The target is a nucleotidyltransferase domain-containing protein from Pseudomonadota.

Target sequence: MIDVTPSELSLVQTILHAGLPPAHVFVFGSRSKGTAKPASDLDLAVDAGAALNFDVMAHLAAAFEEAPLPYNIDIVDLNAISPEFRALIDAHKIALPGFE

Starting nanobody, numbered sequentially along the chain: EVQLVESGGGVVQPGGSLRLSCAASGFDFRRYLMYWYRQAAGIERELIASILKEGLATYVKSVKGRFTISRDNSENTMYLQMNSLRAEDTGLYYCAKNANLFGSVGVVVEGAIDYWGQGTLVTVSS

Here is the predicted structure of the unmutated complex.
Amino acid sequence: MIDVTPSELSLVQTILHAGLPPAHVFVFGSRSKGTAKPASDLDLAVDAGAALNFDVMAHLAAAFEEAPLPYNIDIVDLNAISPEFRALIDAHKIALPGFE
Amino acid sequence: EVQLVESGGGVVQPGGSLRLSCAASGFDFRRYLMYWYRQAAGIERELIASILKEGLATYVKSVKGRFTISRDNSENTMYLQMNSLRAEDTGLYYCAKNANLFGSVGVVVEGAIDYWGQGTLVTVSS
Repeated sequence: MIDVTPSELSLVQTILHAGLPPAHVFVFGSRSKGTAKPASDLDLAVDAGAALNFDVMAHLAAAFEEAPLPYNIDIVDLNAISPEFRALIDAHKIALPGFE
Repeated sequence: EVQLVESGGGVVQPGGSLRLSCAASGFDFRRYLMYWYRQAAGIERELIASILKEGLATYVKSVKGRFTISRDNSENTMYLQMNSLRAEDTGLYYCAKNANLFGSVGVVVEGAIDYWGQGTLVTVSS
């Protein structure tokens, strides 16, 4: 179960649908573990099968920065990090509804 | 101006514990992969632990199970809890900042370091 409100989830989904190519998206970190505080980041991991274009990531970051969300959104490209960190994220990640 | 200031080093007996702190300023601390390195006399600095997010950390084999890296983003501080210290843990301990943003840019290049602290000395003597 992902620790975000329904309205927060809907906004996140809308931004991701507009900005990403076909991809799996996951939540990791405190909001996937049920340990989040109100100001905790929402940590998203993206797997599009290959590293995303830098411009795609920059556009998403800008869109999330302007979104009326009560926390920061961090986006990690699972195809652009070390296998060791990917394995740690994979162990605790939860699929984002709509991006299974 | 980026600054990293280590503290908490000292002299301990084998089997003892120390907790190191790294106070960070001059950058958006929470967005960066952070490291602890150590340097024994006459040897290159060696990576000992990395932390991407609270609870998301890696360790070299020689310290795994004995050391715990953590961070408190509200205080812009990284920590290293060192337990079961051994003589070979003696050295100068540095915190270091990754050059690349974590998260928003989506690129993490491990080991690309742009800033170091001055170090804090840990001596483990029998």

All structures and effects on binding are computed predictions, not measurements.

## Mutant 1: T58S

Q: What does T58S do in the nanobody's CDR2?

A: It is expected to reduce affinity. Thr58 rests against target Glu84 and Phe85, while the serine mutant yields no reliable model of the complex. Threonine's extra methyl group may matter here.

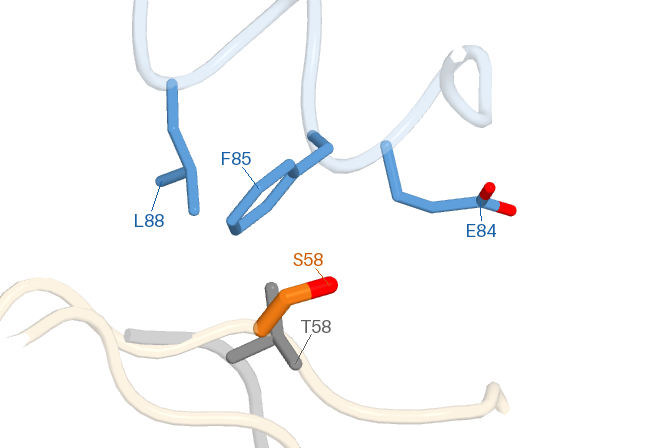
T58S, with the old side chain gray, the new one orange and target Glu84, Phe85 and Leu88 blue. Here and below, any dashes link polar atoms that lie close in one sampled model; the text follows the consensus of the predictions, so the two can differ.

## Mutant 2: T58R

Q: What about a long, charged side chain there, T58R?

A: This too is expected to reduce affinity. No dependable binding geometry emerges, but arginine may be too large for threonine's place against target Glu84 and Phe85.

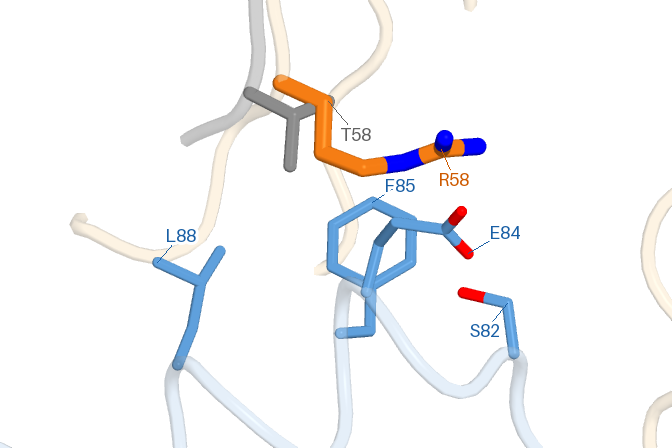
T58R with target Ser82, Glu84, Phe85 and Leu88.

## Mutant 3: G106V

Q: How does G106V in CDR3 fare?

A: The mutation is expected to enhance affinity and joins the parent sequence. Glycine only grazes target Ile75, whereas Val106 forms a backbone-to-backbone hydrogen bond with it, perhaps because valine favors an extended chain. Binder Leu52 also gains contact with target Phe28.

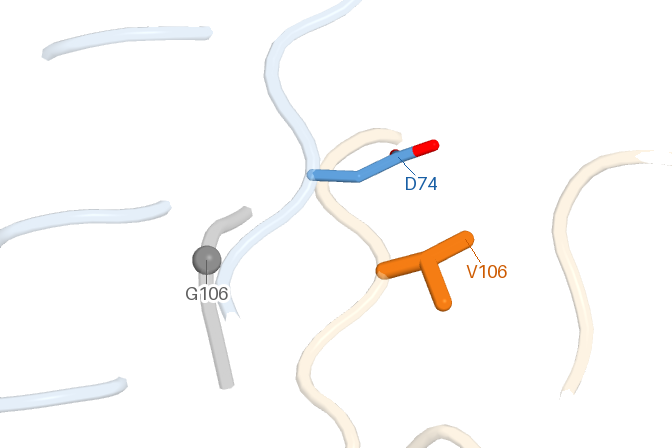
G106V with target Asp74, the old binder overlaid on the new pose.

## Mutant 4: V109I

Q: Does V109I in CDR3 make a difference?

A: It is expected to enhance affinity and is kept. The contacts do not explain why: valine brushes target Ala80, isoleucine makes no lasting contact, and binder Glu110 loses a backbone hydrogen bond to that alanine.

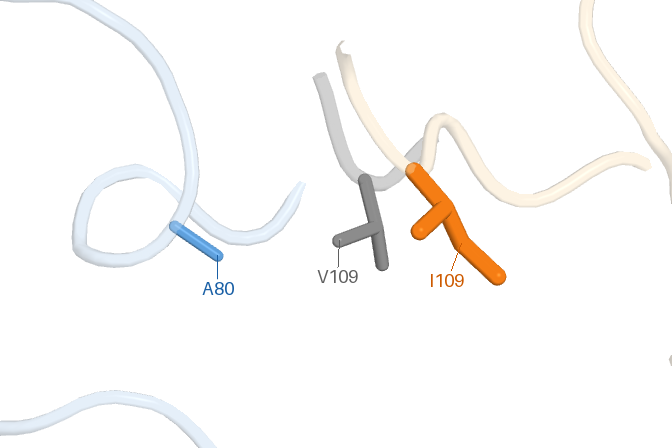
V109I with target Ala80.

## Mutant 5: L56F

Q: What happens when L56F puts a ring in CDR2?

A: Affinity is expected to fall, so leucine stays. Phenylalanine keeps leucine's contacts with target Phe28 and Leu88 and adds Ile89 and His92. Touching more residues evidently need not mean a better fit.

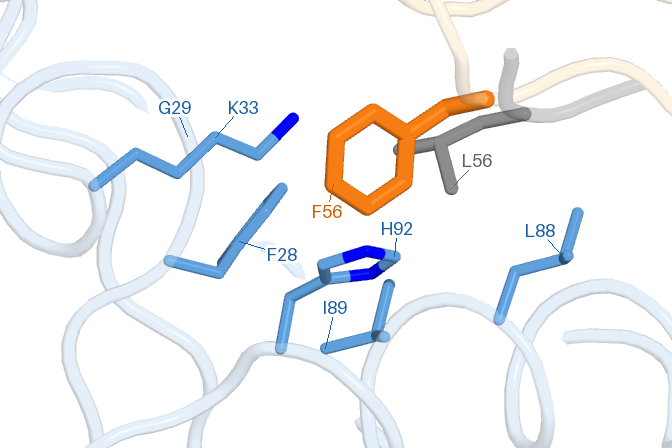
L56F with target residues including Phe28, Leu88, Ile89 and His92.

## Mutant 6: V106I

Q: What comes of enlarging CDR3 position 106 with V106I?

A: Reduced affinity is expected. The backbone bond with target Ile75 survives, but valine's packing and backbone hydrogen bond to target Asp74 disappear, suggesting that isoleucine sits less comfortably.

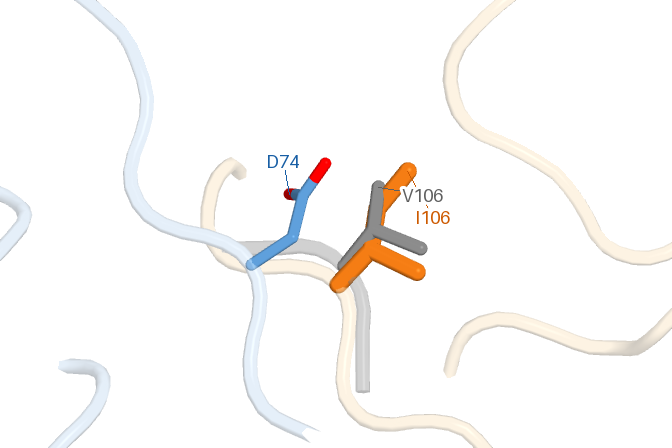
V106I with target Asp74.

## Mutant 7: L52Y

Q: How does CDR2 respond to L52Y?

A: Tyrosine is expected to enhance affinity and enters the parent sequence. It retains leucine's contacts with target Phe28 and Phe85 and reaches Val76, probably filling this hydrophobic patch more fully. Binder Lys53 gains a salt bridge to target Asp41 and contacts with Asp43 and Asp74, although binder Ser50 leaves target Phe85.

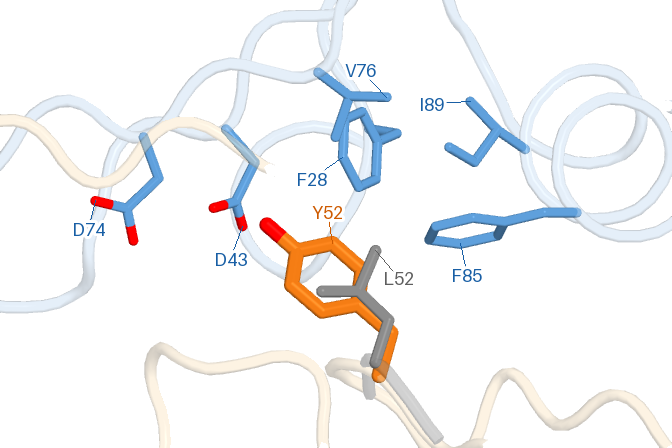
L52Y with target residues including Phe28, Val76 and Phe85.

## Mutant 8: V105N

Q: What if V105N places an amide in CDR3?

A: It is expected to reduce affinity sharply. Valine lies against target Ala61 and Ile75. Asparagine instead hydrogen-bonds to the target backbone at Ala61 and Ile73 and touches Phe64, while binder Val108 loses target Phe85. The new bonds probably cannot repay burying a polar group.

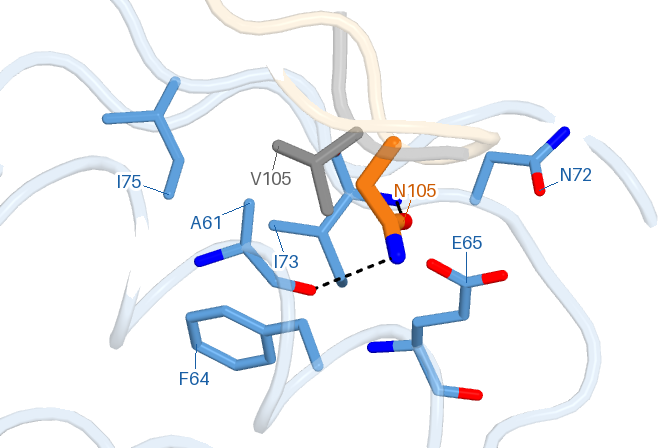
V105N with target residues including Ala61, Phe64, Ile73 and Ile75.

## Mutant 9: L56F

Q: How does L56F behave with Tyr52 in the parent sequence?

A: Affinity is expected to stay about the same, and leucine remains. Leucine now contacts only target Leu88; the ring adds Phe28, Phe85 and Ile89 without apparent benefit.

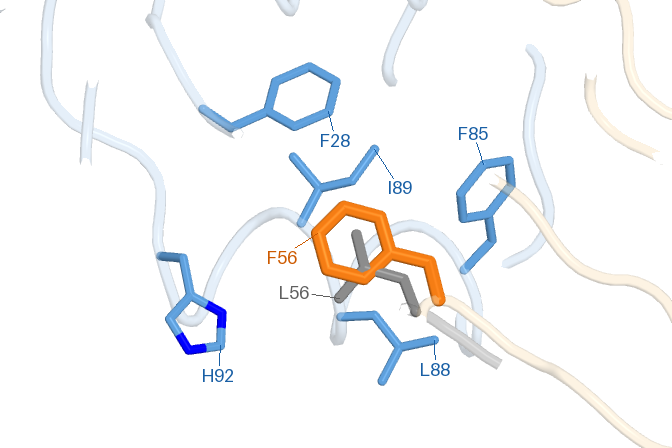
L56F with target residues including Phe28, Phe85, Leu88 and Ile89.

## Mutant 10: S104N

Q: What is the effect of S104N in CDR3?

A: Little change in affinity is expected, so the parent sequence stands. Both small polar residues lie against target Glu65.

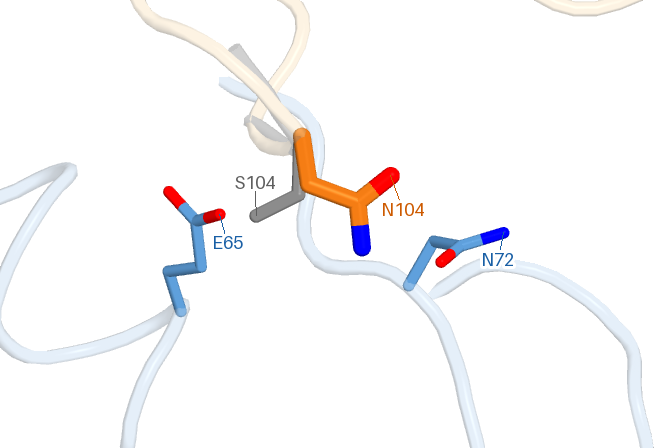
S104N with target Glu65 and Asn72.

## Mutant 11: R31T

Q: What follows from R31T in CDR1?

A: A large reduction in affinity is expected. Arg31 forms a salt bridge with target Asp74 and contacts Asp41 and Asn72, while short, neutral threonine scarcely reaches the aspartates. Binder Val106 also loses its hydrogen bond to target Asp74, and binder Glu54 comes near the like-charged target Asp43.

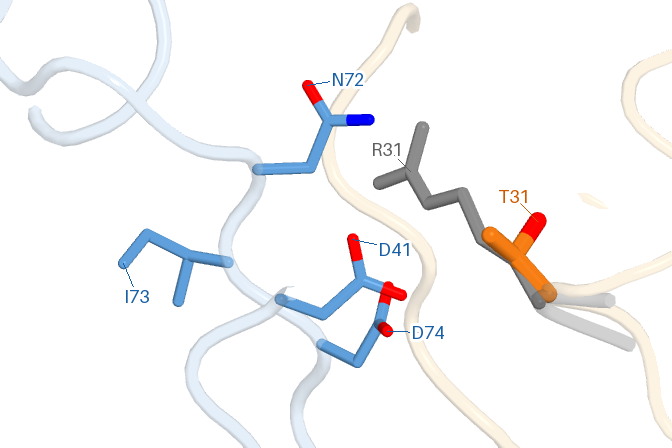
R31T with target Asp41, Asn72, Ile73 and Asp74.

## Mutant 12: R31H and V107I

Q: How do R31H in CDR1 and V107I in CDR3 fare together?

A: The pair is expected to reduce affinity. Histidine hydrogen-bonds to target Asp41, Asn72 and Asp74 but lacks arginine's salt bridge. Ile107 keeps valine's contact with target Met57 and adds Ile75, as nearby CDR3 packing shifts. The lost charge is a plausible cause, though neither mutation is tested alone.

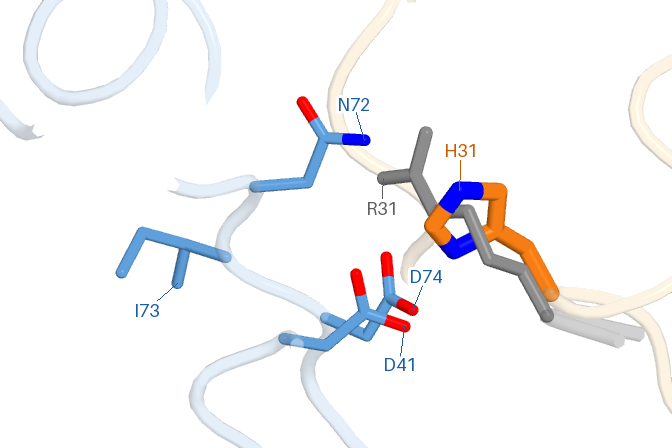
R31H with target Asp41, Asn72, Ile73 and Asp74.

## Mutant 13: A57Y

Q: What does the added bulk of A57Y do in CDR2?

A: It is expected to reduce affinity. Both residues merely skim target Leu88, so the effect looks indirect: binder Lys53 and Val106 lose contacts with target Asp74, and binder Val108 with target Phe85.

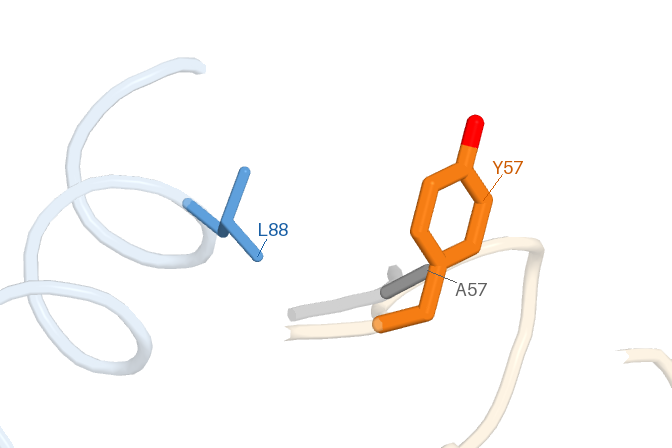
A57Y with target Leu88.

## Mutant 14: K53N

Q: And K53N, also in CDR2?

A: Affinity is expected to drop steeply. Lys53 forms salt bridges with target Asp41, Asp43 and Asp74. Asparagine holds no stable contact, presumably lacking both the reach and the charge for this acidic cluster.

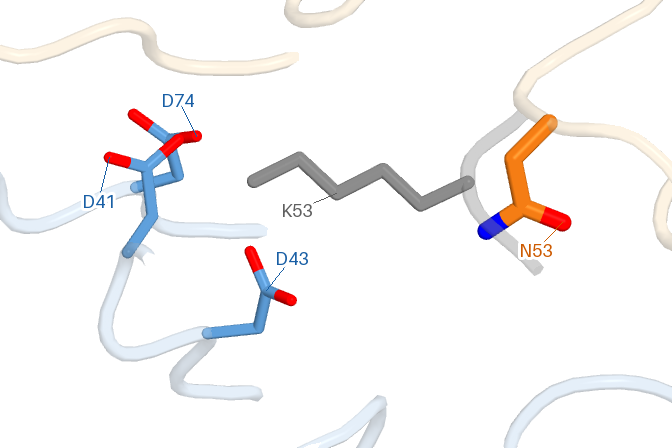
K53N with target Asp41, Asp43 and Asp74.

## Mutant 15: A57G

Q: What if A57G trims CDR2?

A: Glycine is expected to reduce affinity. Alanine's faint contact with target Leu88 vanishes, and binder Lys53, Glu54 and Val108 lose packing against target Asp74, Gly29 and Phe85, respectively. The loop may become too flexible.

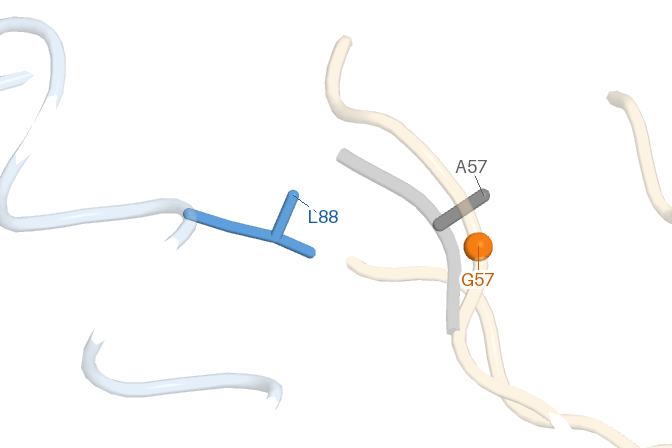
A57G with target Leu88.

## Mutant 16: F102D

Q: How does CDR3 take F102D?

A: The mutation is expected to reduce affinity greatly. Phe102 covers target Phe54, Met57, Ala58 and Ala61, a nonpolar helix face. Aspartate hardly reaches Ala61, and its charge probably suits this surface poorly.

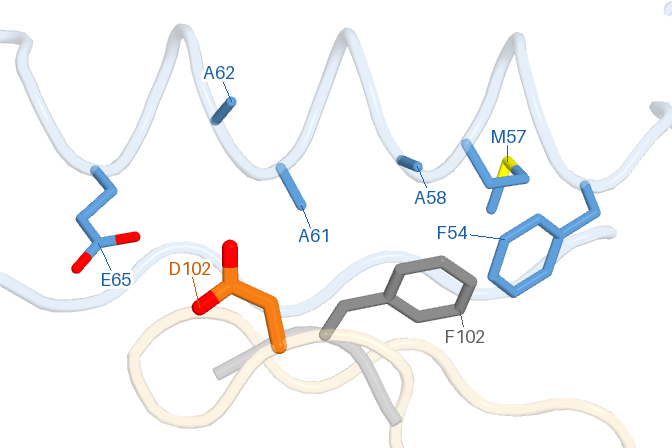
F102D with target residues including Phe54, Met57, Ala58 and Ala61.

## Mutant 17: R31Y

Q: What about an aromatic residue in CDR1, R31Y?

A: Much lower affinity is expected. The complex cannot be modelled reliably, but neutral tyrosine could not reproduce arginine's salt bridge with target Asp74, a loss shared by every replacement tried here.

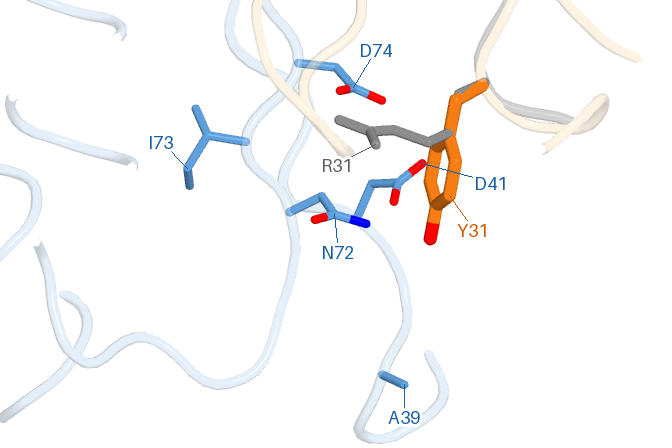
R31Y overlaid on the earlier design's pose, with target residues including Asp41, Asn72 and Asp74.

## Mutant 18: G55E and S104N

Q: What results from combining G55E in CDR2 with S104N in CDR3?

A: Together they are expected to enhance affinity, and both are kept. Glu55 forms a salt bridge with target Lys33 where glycine has no persistent contact, and Asn104, like serine, lies against target Glu65. Binder Leu33, Lys53 and Glu54 lose some packing. Since S104N alone changes little in the same parent sequence, G55E is the likely source of the gain.

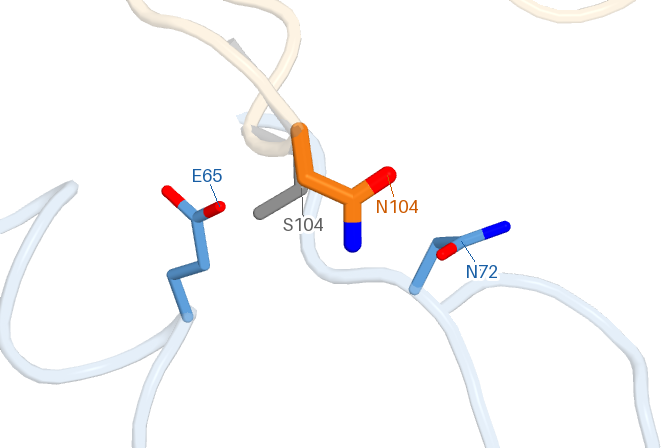
S104N with target Glu65 and Asn72.

## What the predictions favor

The best design carries L52Y, G55E, S104N, G106V and V109I, and is predicted to bind far better than the starting nanobody.

Final sequence: EVQLVESGGGVVQPGGSLRLSCAASGFDFRRYLMYWYRQAAGIERELIASIYKEELATYVKSVKGRFTISRDNSENTMYLQMNSLRAEDTGLYYCAKNANLFGNVVVVIEGAIDYWGQGTLVTVSS

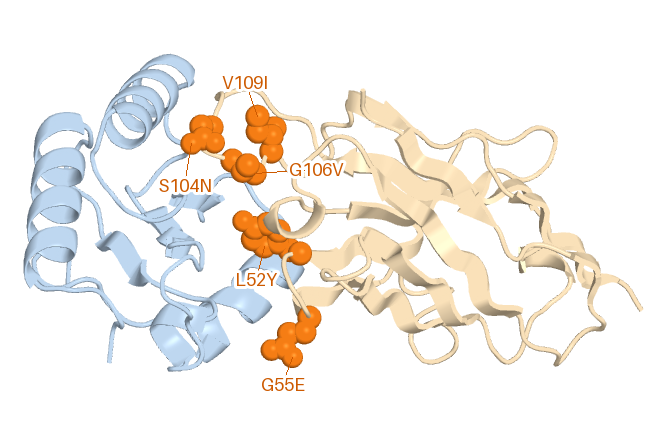
The final complex, with the target pale blue, the binder pale orange and the mutated side chains as orange spheres.

The predictions favor complementary charges. Binder Arg31 and Lys53, accompanied by Arg30, face the target's acidic cluster of Asp41, Asp43 and Asp74, while binder Glu55 pairs with target Lys33.

They also favor matching the target's nonpolar surfaces: binder Tyr52 against target Phe28, Val76 and Phe85, binder Phe102 along the target helix from Phe54 to Ala61, and binder Val105 against target Ala61, Ile73 and Ile75. Binder Val106 and Val108 pair their backbones with target Ile75. Size appears to matter elsewhere in the binder, with alanine preferred at 57, threonine at 58 and valine at 106; isoleucine at 109 is favored without a clear reason.

The models argue against removing the binder's positive charge at 31 or 53, placing polar groups at 102 or 105, and enlarging Leu56 merely to add contacts.